The target is Thioredoxin domain-containing protein 17: MASCEEVSVSGYAEFTSAVRRLQGREIFALFSGSKDAGGESWCPDCVAAEPVVRSALNTLPEGAVFIYCQVGDRAYWKNKDNEFRKQLQLTAVPTLLKYGSPQKLVEEECLKPELVSMLFSED

The starting antibody Fv, with its heavy chain (HC) and light chain (LC) each numbered sequentially: VH: QVQLQQSGAELVKPGASVKLSCKASGYEFTDYKTYWVKQRPGQGLEWIGEIRPEDGATNFNEKFKSKATLTVDKSSSTAYMQLSSLTSEDSAVYYCTRGPPFDYWGQGTLVTVSA VL: DIQMTQSPASLSVSVGETVTITCRASENVHKSVAWYQQKQGKSPQLLVYATDILMDGVPSRFSGSGSGTQYSLKINSLQSEDFGSYYCQHSWKIPWTFGGGTKLEIK

The predicted pose of the binder on its target:
Amino acid sequence: MASCEEVSVSGYAEFTSAVRRLQGREIFALFSGSKDAGGESWCPDCVAAEPVVRSALNTLPEGAVFIYCQVGDRAYWKNKDNEFRKQLQLTAVPTLLKYGSPQKLVEEECLKPELVSMLFSED
Amino acid sequence: QVQLQQSGAELVKPGASVKLSCKASGYEFTDYKTYWVKQRPGQGLEWIGEIRPEDGATNFNEKFKSKATLTVDKSSSTAYMQLSSLTSEDSAVYYCTRGPPFDYWGQGTLVTVSA
Amino acid sequence: DIQMTQSPASLSVSVGETVTITCRASENVHKSVAWYQQKQGKSPQLLVYATDILMDGVPSRFSGSGSGTQYSLKINSLQSEDFGSYYCQHSWKIPWTFGGGTKLEIK
């Protein structure tokens, strides 16, 4: 069983810093509505998707990095001018993607285990 | 506390229409799709269709596409299903649920179509 | 449409026994399978989704497994509250369909 490096970030600035620091690595990122004081994301699809994505992390390529990115609270995300929508062209949470590639899963797609493992395995 | 409160039982005649309601509380209604499921007495479950409250977009089981019309009222956090041209085959309990996955269900509304 | 063939249709067992309910899909459903429990006169309650993700509050004696076209719900050491009907359901592509159900009764 392969272990993967995981980086947790919150907000756009931390995400871009992490990506810059990890330059040259294969990066897979899950963008999720931020967790509230109770420890659960405001985004229902994000709540359901996280266990599915985490159960598939063992299918990541050797040396890849998984970034868990909390995008912000509901008000921030619903603002159509937020940095994630503008700079990364994200349209929804959850979004699971391979950074630097057009390959991504959005919303309910992130709840489908074999789509997740297919994204992680490059085939 | 998440709750889906459905409207009361309906006794209707063949050929009529009925409109069922499903009022959501305890969660942000527009963050979940609302789904409708049919269960005939003593039988299994059939998925009817879904509606996204944010924009009213729907998807249907083709079997029900001409039978059911789905709408929402965002201001009251209420989903509706209208069943048209009722026959005895439409006698069932109808559930609303949210998802995916279907983690909370309404209590069901019994519709009886009596000739 | 993808058919979900569930077996057995009914099962009479005693408290403390271990039960396996199976569901066969007519084509690959890619682990997009959920399991529900329904008590008499009540609405369904989600137990498992994505084949093996257990919902919060569901006892660990419940477990899901499977891949491709073959899926199972296992209940170890049955308790009196576990009797009722069980349904599988795929969510791979529209229409989402349910298995025919398994009625689990006290022997």

Every structure and binding effect described here is a computed prediction, not a measurement.

Does HC T30E+F102L undermine what the starting design is predicted to do well against the target?

No, it builds on it: predicted binding improves. HC T30, in CDR-H1, hydrogen bonds to target R74, whereas the glutamate makes no lasting contact. HC position 102, in CDR-H3, has no steady contact as either phenylalanine or leucine. Elsewhere, HC E50 no longer lies close to target E108. Separating those negative charges may help, but the contacts do not explain the gain clearly, and neither change can be credited alone. This variant becomes the reference, the best design so far, on which further changes are made.

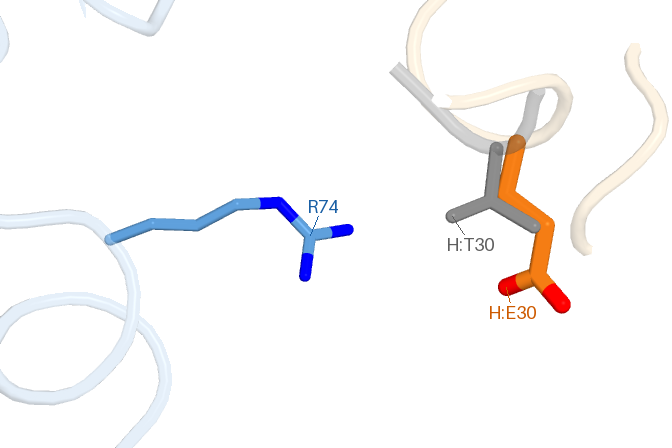
HC T30E beside target R74, with the old side chain in gray, the new one in orange and the target in blue. The close-ups each come from a single predicted structure, whose polar contacts are dashed; some don't hold up in repeat predictions, and the text doesn't count them.

If HC E28L + LC Y49H go into the binder, is the modelled complex more or less stable?

Less stable, by prediction. HC E28, in CDR-H1, rests against target R74 and forms a salt bridge with it. Leucine keeps the packing but has no charge to offer. LC Y49, a framework residue, lies against target A48 and hydrogen bonds to its backbone, while the shorter histidine only grazes target A48 and V52. Either lost polar interaction could account for the decline, and neither change is kept.

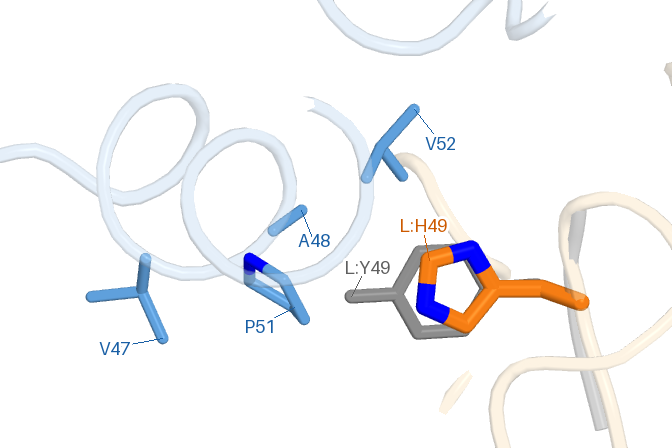
LC Y49H with target V47, A48, P51 and V52.

Is there any predicted binding benefit from HC E28W + LC A50Y?

None. The pair is a large predicted liability. In the reference, HC E28 pairs with target R74, and the small LC A50, in CDR-L2, sits against target P113. The variant cannot be placed reliably on the target, so its contacts are unknown. Tryptophan cannot form the salt bridge, and tyrosine may be too bulky beside target P113, but how much either matters is uncertain. The reference stands.

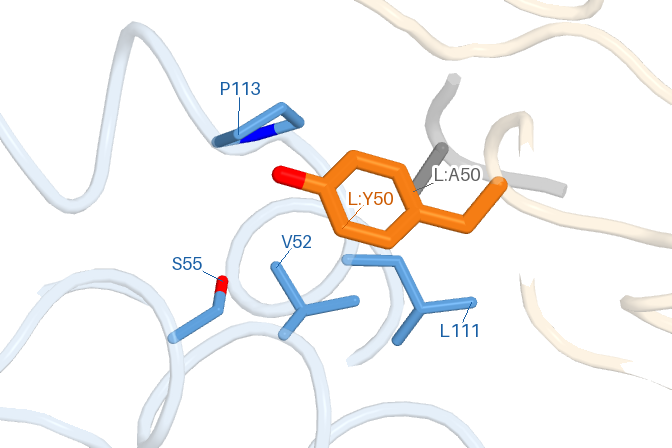
LC A50Y with target V52, S55, L111 and P113.

Does HC P100W strengthen the binder's modelled grip on the target?

No, it weakens the predicted grip. HC P100, in CDR-H3, nestles against target E108 and L111. Tryptophan, though much larger, keeps only the contact with L111. A compact ring may fit this spot better, or proline's restricted backbone may hold the loop in a useful shape. The proline stays.

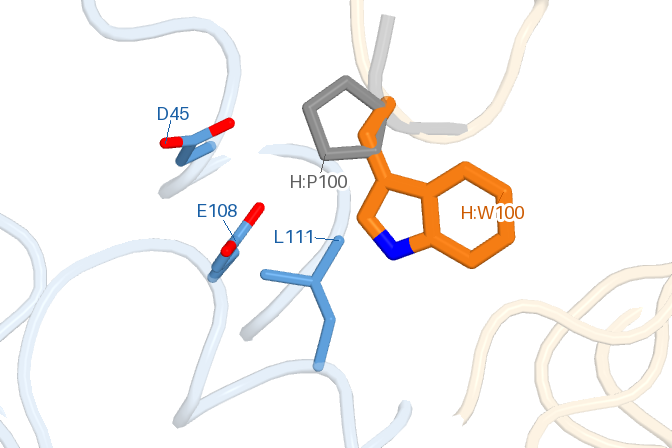
HC P100W with target D45, E108 and L111.

Does HC P101I undermine the reference's predicted hold on the target?

No, it improves the predicted hold. Proline and isoleucine both contact target A48 from this CDR-H3 position. The difference appears next door, where HC P100 gains packing against target P44 and D45. Replacing the second of two consecutive prolines plausibly lets the loop settle closer while keeping a nonpolar side chain on the alanine. HC P101I joins the reference.

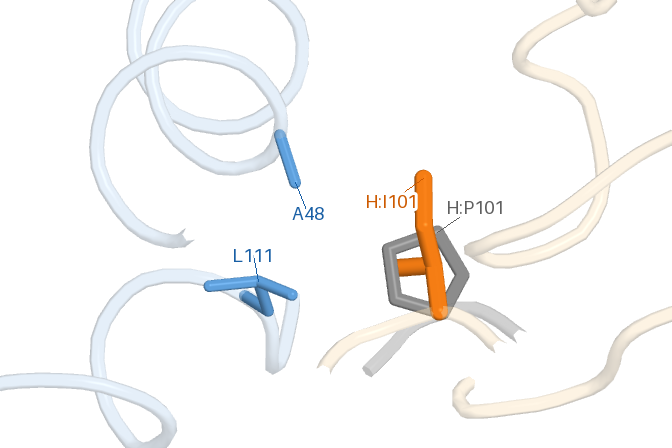
HC P101I with target A48 and L111.

With HC K33E + LC S91A in the binder, is the complex expected to be more or less stable?

Far less stable, by prediction, and no trustworthy bound arrangement emerges. In the reference, LC S91, in CDR-L3, only brushes target K112. HC K33, in CDR-H1, has no steady contact there, although it forms a salt bridge with target E108 in the starting design. A glutamate near that acidic residue could be repelled, but the lost serine hydroxyl may also matter. Both changes are dropped.

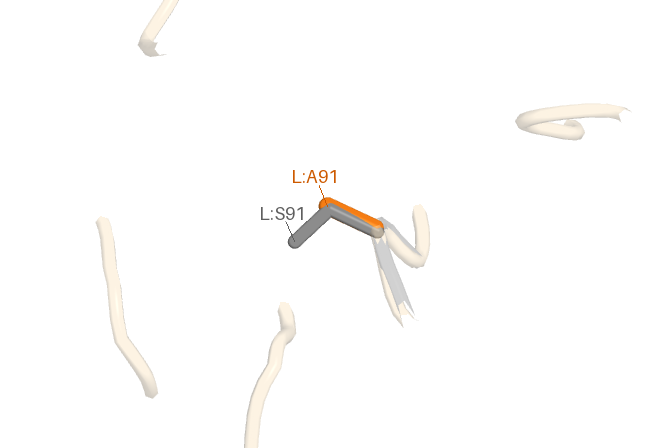
LC S91A, with the variant laid onto the earlier design's pose and no target residue near enough to draw.

Does HC P100T + LC H30L bring any predicted binding benefit?

None, and the predicted cost is large. HC P100 packs against target P44, D45 and L111. Threonine keeps the L111 contact and hydrogen bonds to D45, but gives up the packing on P44 and D45. In CDR-L1, leucine still lies against target E114 but loses the hydrogen bond that LC H30 makes to it. The cost may come from losing proline's shape, from setting a nonpolar group beside a carboxylate, or from both. The reference is unchanged.

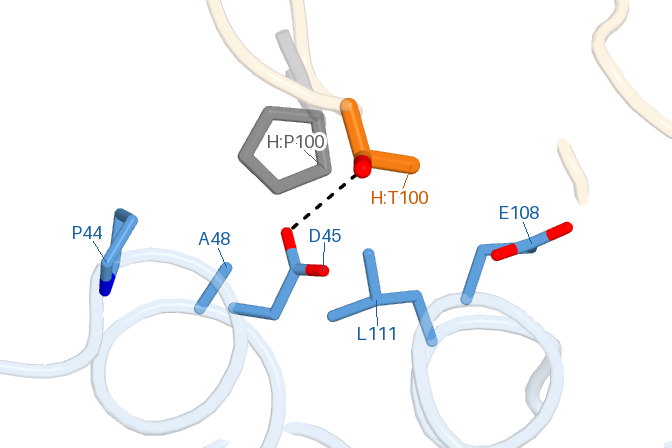
HC P100T with target P44, D45, A48, E108 and L111.

Does HC A57S + LC M55A tighten the computed grip?

No, predicted binding stays roughly where it is. Neither position, in CDR-H2 and CDR-L2 respectively, makes steady contact with the target before or after, which fits the neutral result. A salt bridge appears between HC R52 and target E107 without a clear overall gain. These changes are not carried forward.

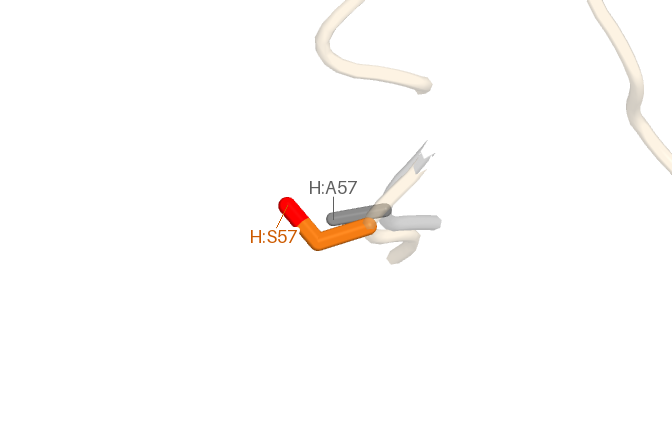
HC A57S, with no target residue close enough to show.

Does HC Y32S+D55T undermine what the reference achieves in the modelled complex?

No, it adds to it, with better predicted binding. HC Y32, in CDR-H1, packs against target P44, which serine scarcely reaches. HC position 55, in CDR-H2, has no steady contact either way. The surroundings rearrange: HC R98 takes up packing on target P44 as HC D31 and P100 let go of it, and HC R52 forms a salt bridge with target E107. Removing the nearby aspartate may free HC R52, but the same bridge accompanies no gain in the previous variant, so it is probably not the whole explanation. Both changes enter the reference.

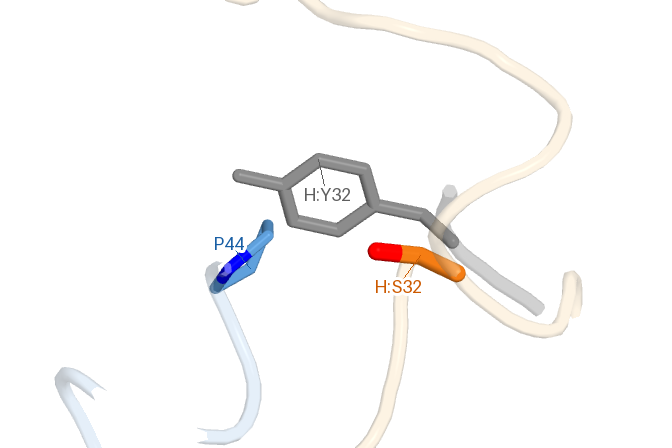
HC Y32S with target P44.

If LC W92Y goes in, is the modelled complex more or less stable?

It is predicted to be less stable. LC W92, in CDR-L3, lies against target K112 and L115, and its backbone hydrogen bonds to K112. Tyrosine retains only a glancing contact with K112. The broad indole probably covers the leucine and the lysine's hydrocarbon stem in a way that a single ring cannot. Tryptophan is retained.

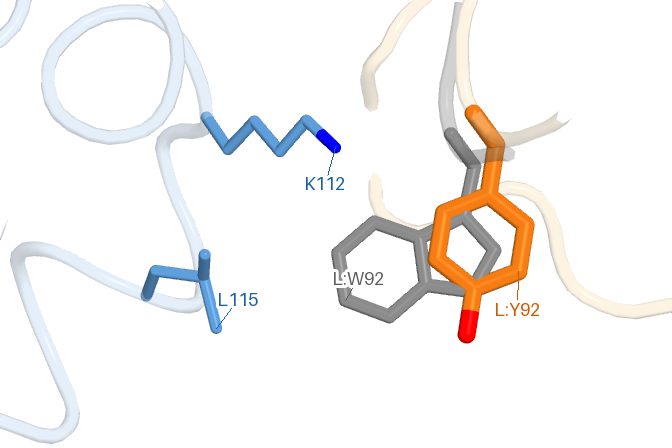
LC W92Y with target K112 and L115.

Is any binding benefit expected from LC S91N?

No benefit and no harm are predicted. Serine and asparagine both just skim target K112, so exchanging one small polar side chain for another leaves this part of CDR-L3 contributing much the same. The reference keeps its serine.

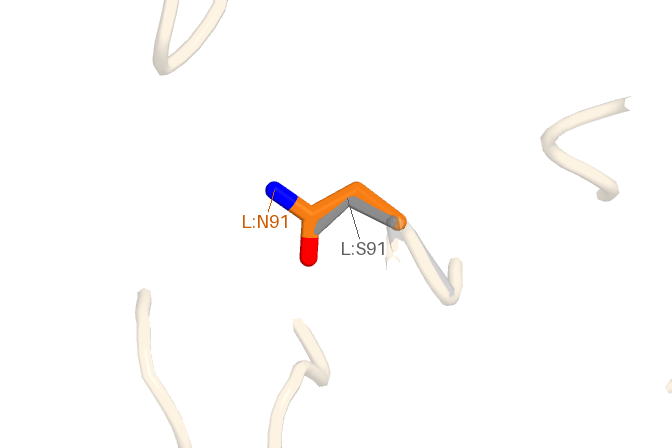
LC S91N, with no target residue within drawing distance.

Does LC W92V give the binder a firmer predicted grip?

No, the predicted grip weakens. Like tyrosine, valine loses the packing on target L115 and the backbone hydrogen bond, and hardly meets target K112. Hydrophobicity alone appears insufficient. Since both replacements lose a bond made by the main chain, the tryptophan side chain may also help position the loop. The change is discarded.

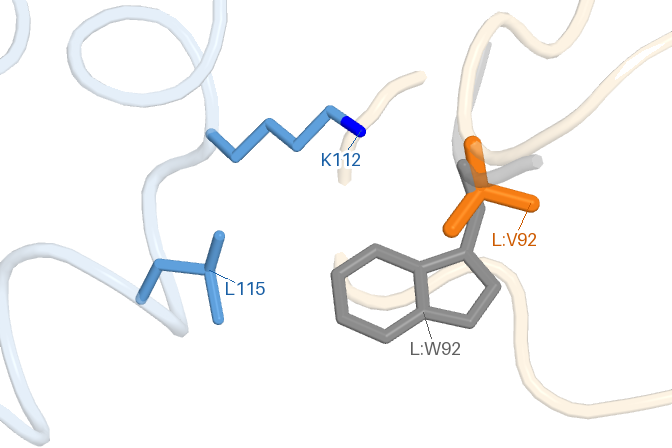
LC W92V with target K112 and L115.

Does LC H30R undermine the reference's computed binding?

No, it keeps pace in the prediction. Arginine preserves the packing against target E114 but not histidine's hydrogen bond, and no salt bridge appears despite the opposite charges. That hydrogen bond therefore seems dispensable, at least when a positively charged side chain takes over, and its loss alone may not explain the result for HC P100T + LC H30L. Histidine remains.

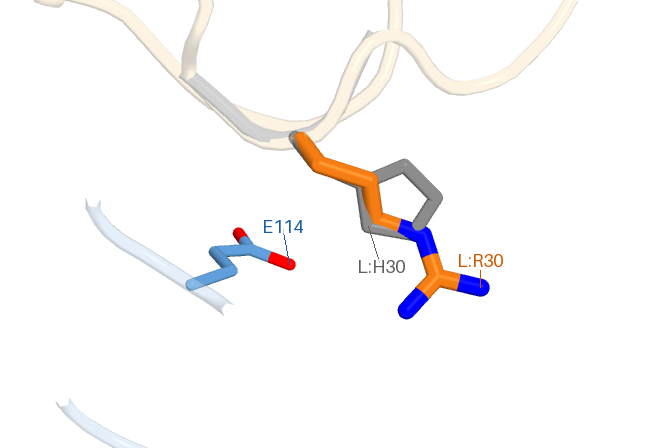
LC H30R with target E114.

With HC R98H in place, is the computed complex more or less stable?

About equally stable, by prediction. HC R98, in CDR-H3, rests on target P44, which histidine touches only lightly. Meanwhile HC D31 and S32 gain packing on target P44, and HC D31 also packs against target R74. These neighbours may make up the difference. The change is not adopted.

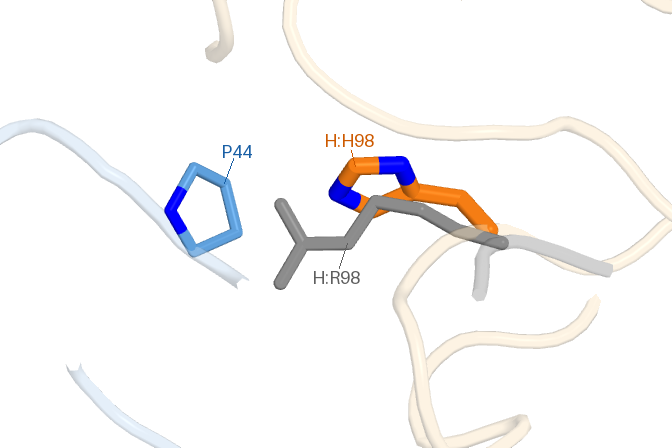
HC R98H with target P44.

The best design overall carries HC T30E+Y32S+D55T+P101I+F102L with an unchanged LC. Its predicted binding is far better than that of the starting design, and its interface is modelled with confidence.

Its sequence is: VH: QVQLQQSGAELVKPGASVKLSCKASGYEFEDSKTYWVKQRPGQGLEWIGEIRPETGATNFNEKFKSKATLTVDKSSSTAYMQLSSLTSEDSAVYYCTRGPILDYWGQGTLVTVSA VL: DIQMTQSPASLSVSVGETVTITCRASENVHKSVAWYQQKQGKSPQLLVYATDILMDGVPSRFSGSGSGTQYSLKINSLQSEDFGSYYCQHSWKIPWTFGGGTKLEIK

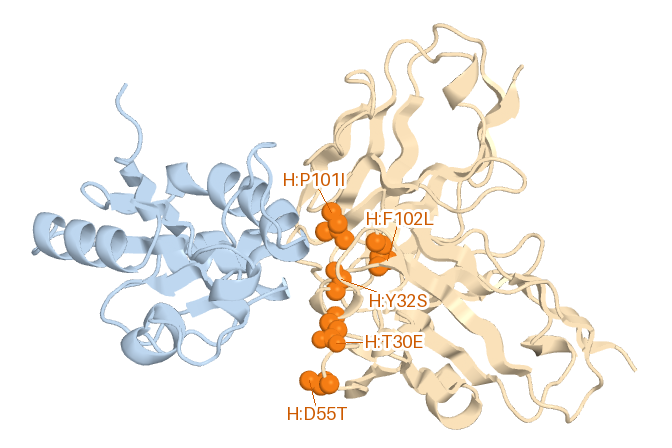
The whole final complex, with the target in pale blue, the binder in pale orange and the side chains that differ from the start as orange spheres.

For this target, the predictions favor complementary charges together with closely fitted nonpolar packing. Acidic HC E28 and D31 meet target R74, with D31 also reaching target K78, while basic HC K33 and R52 pair with target E108 and E107 respectively. In CDR-H3, they favor proline at HC 100, against target D45 and L111, followed by isoleucine on target A48.

On the LC, the clearest preference is for tryptophan at 92, over target K112 and L115. The favored design also keeps LC Y49 bonded to the backbone of target A48, small LC A50 on target P113, LC I53 on target P51 and V52, and LC K31 along target P113 and E114. Histidine or arginine serves at LC 30 and HC 98, and serine or asparagine at LC 91.

The predictions argue against tryptophan at HC 100 and smaller side chains at LC 92. Less certainly, because these changes come in pairs, they disfavor removing the charge at HC 28, reversing it at HC 33, threonine at HC 100, leucine at LC 30, histidine at LC 49 and bulk at LC 50.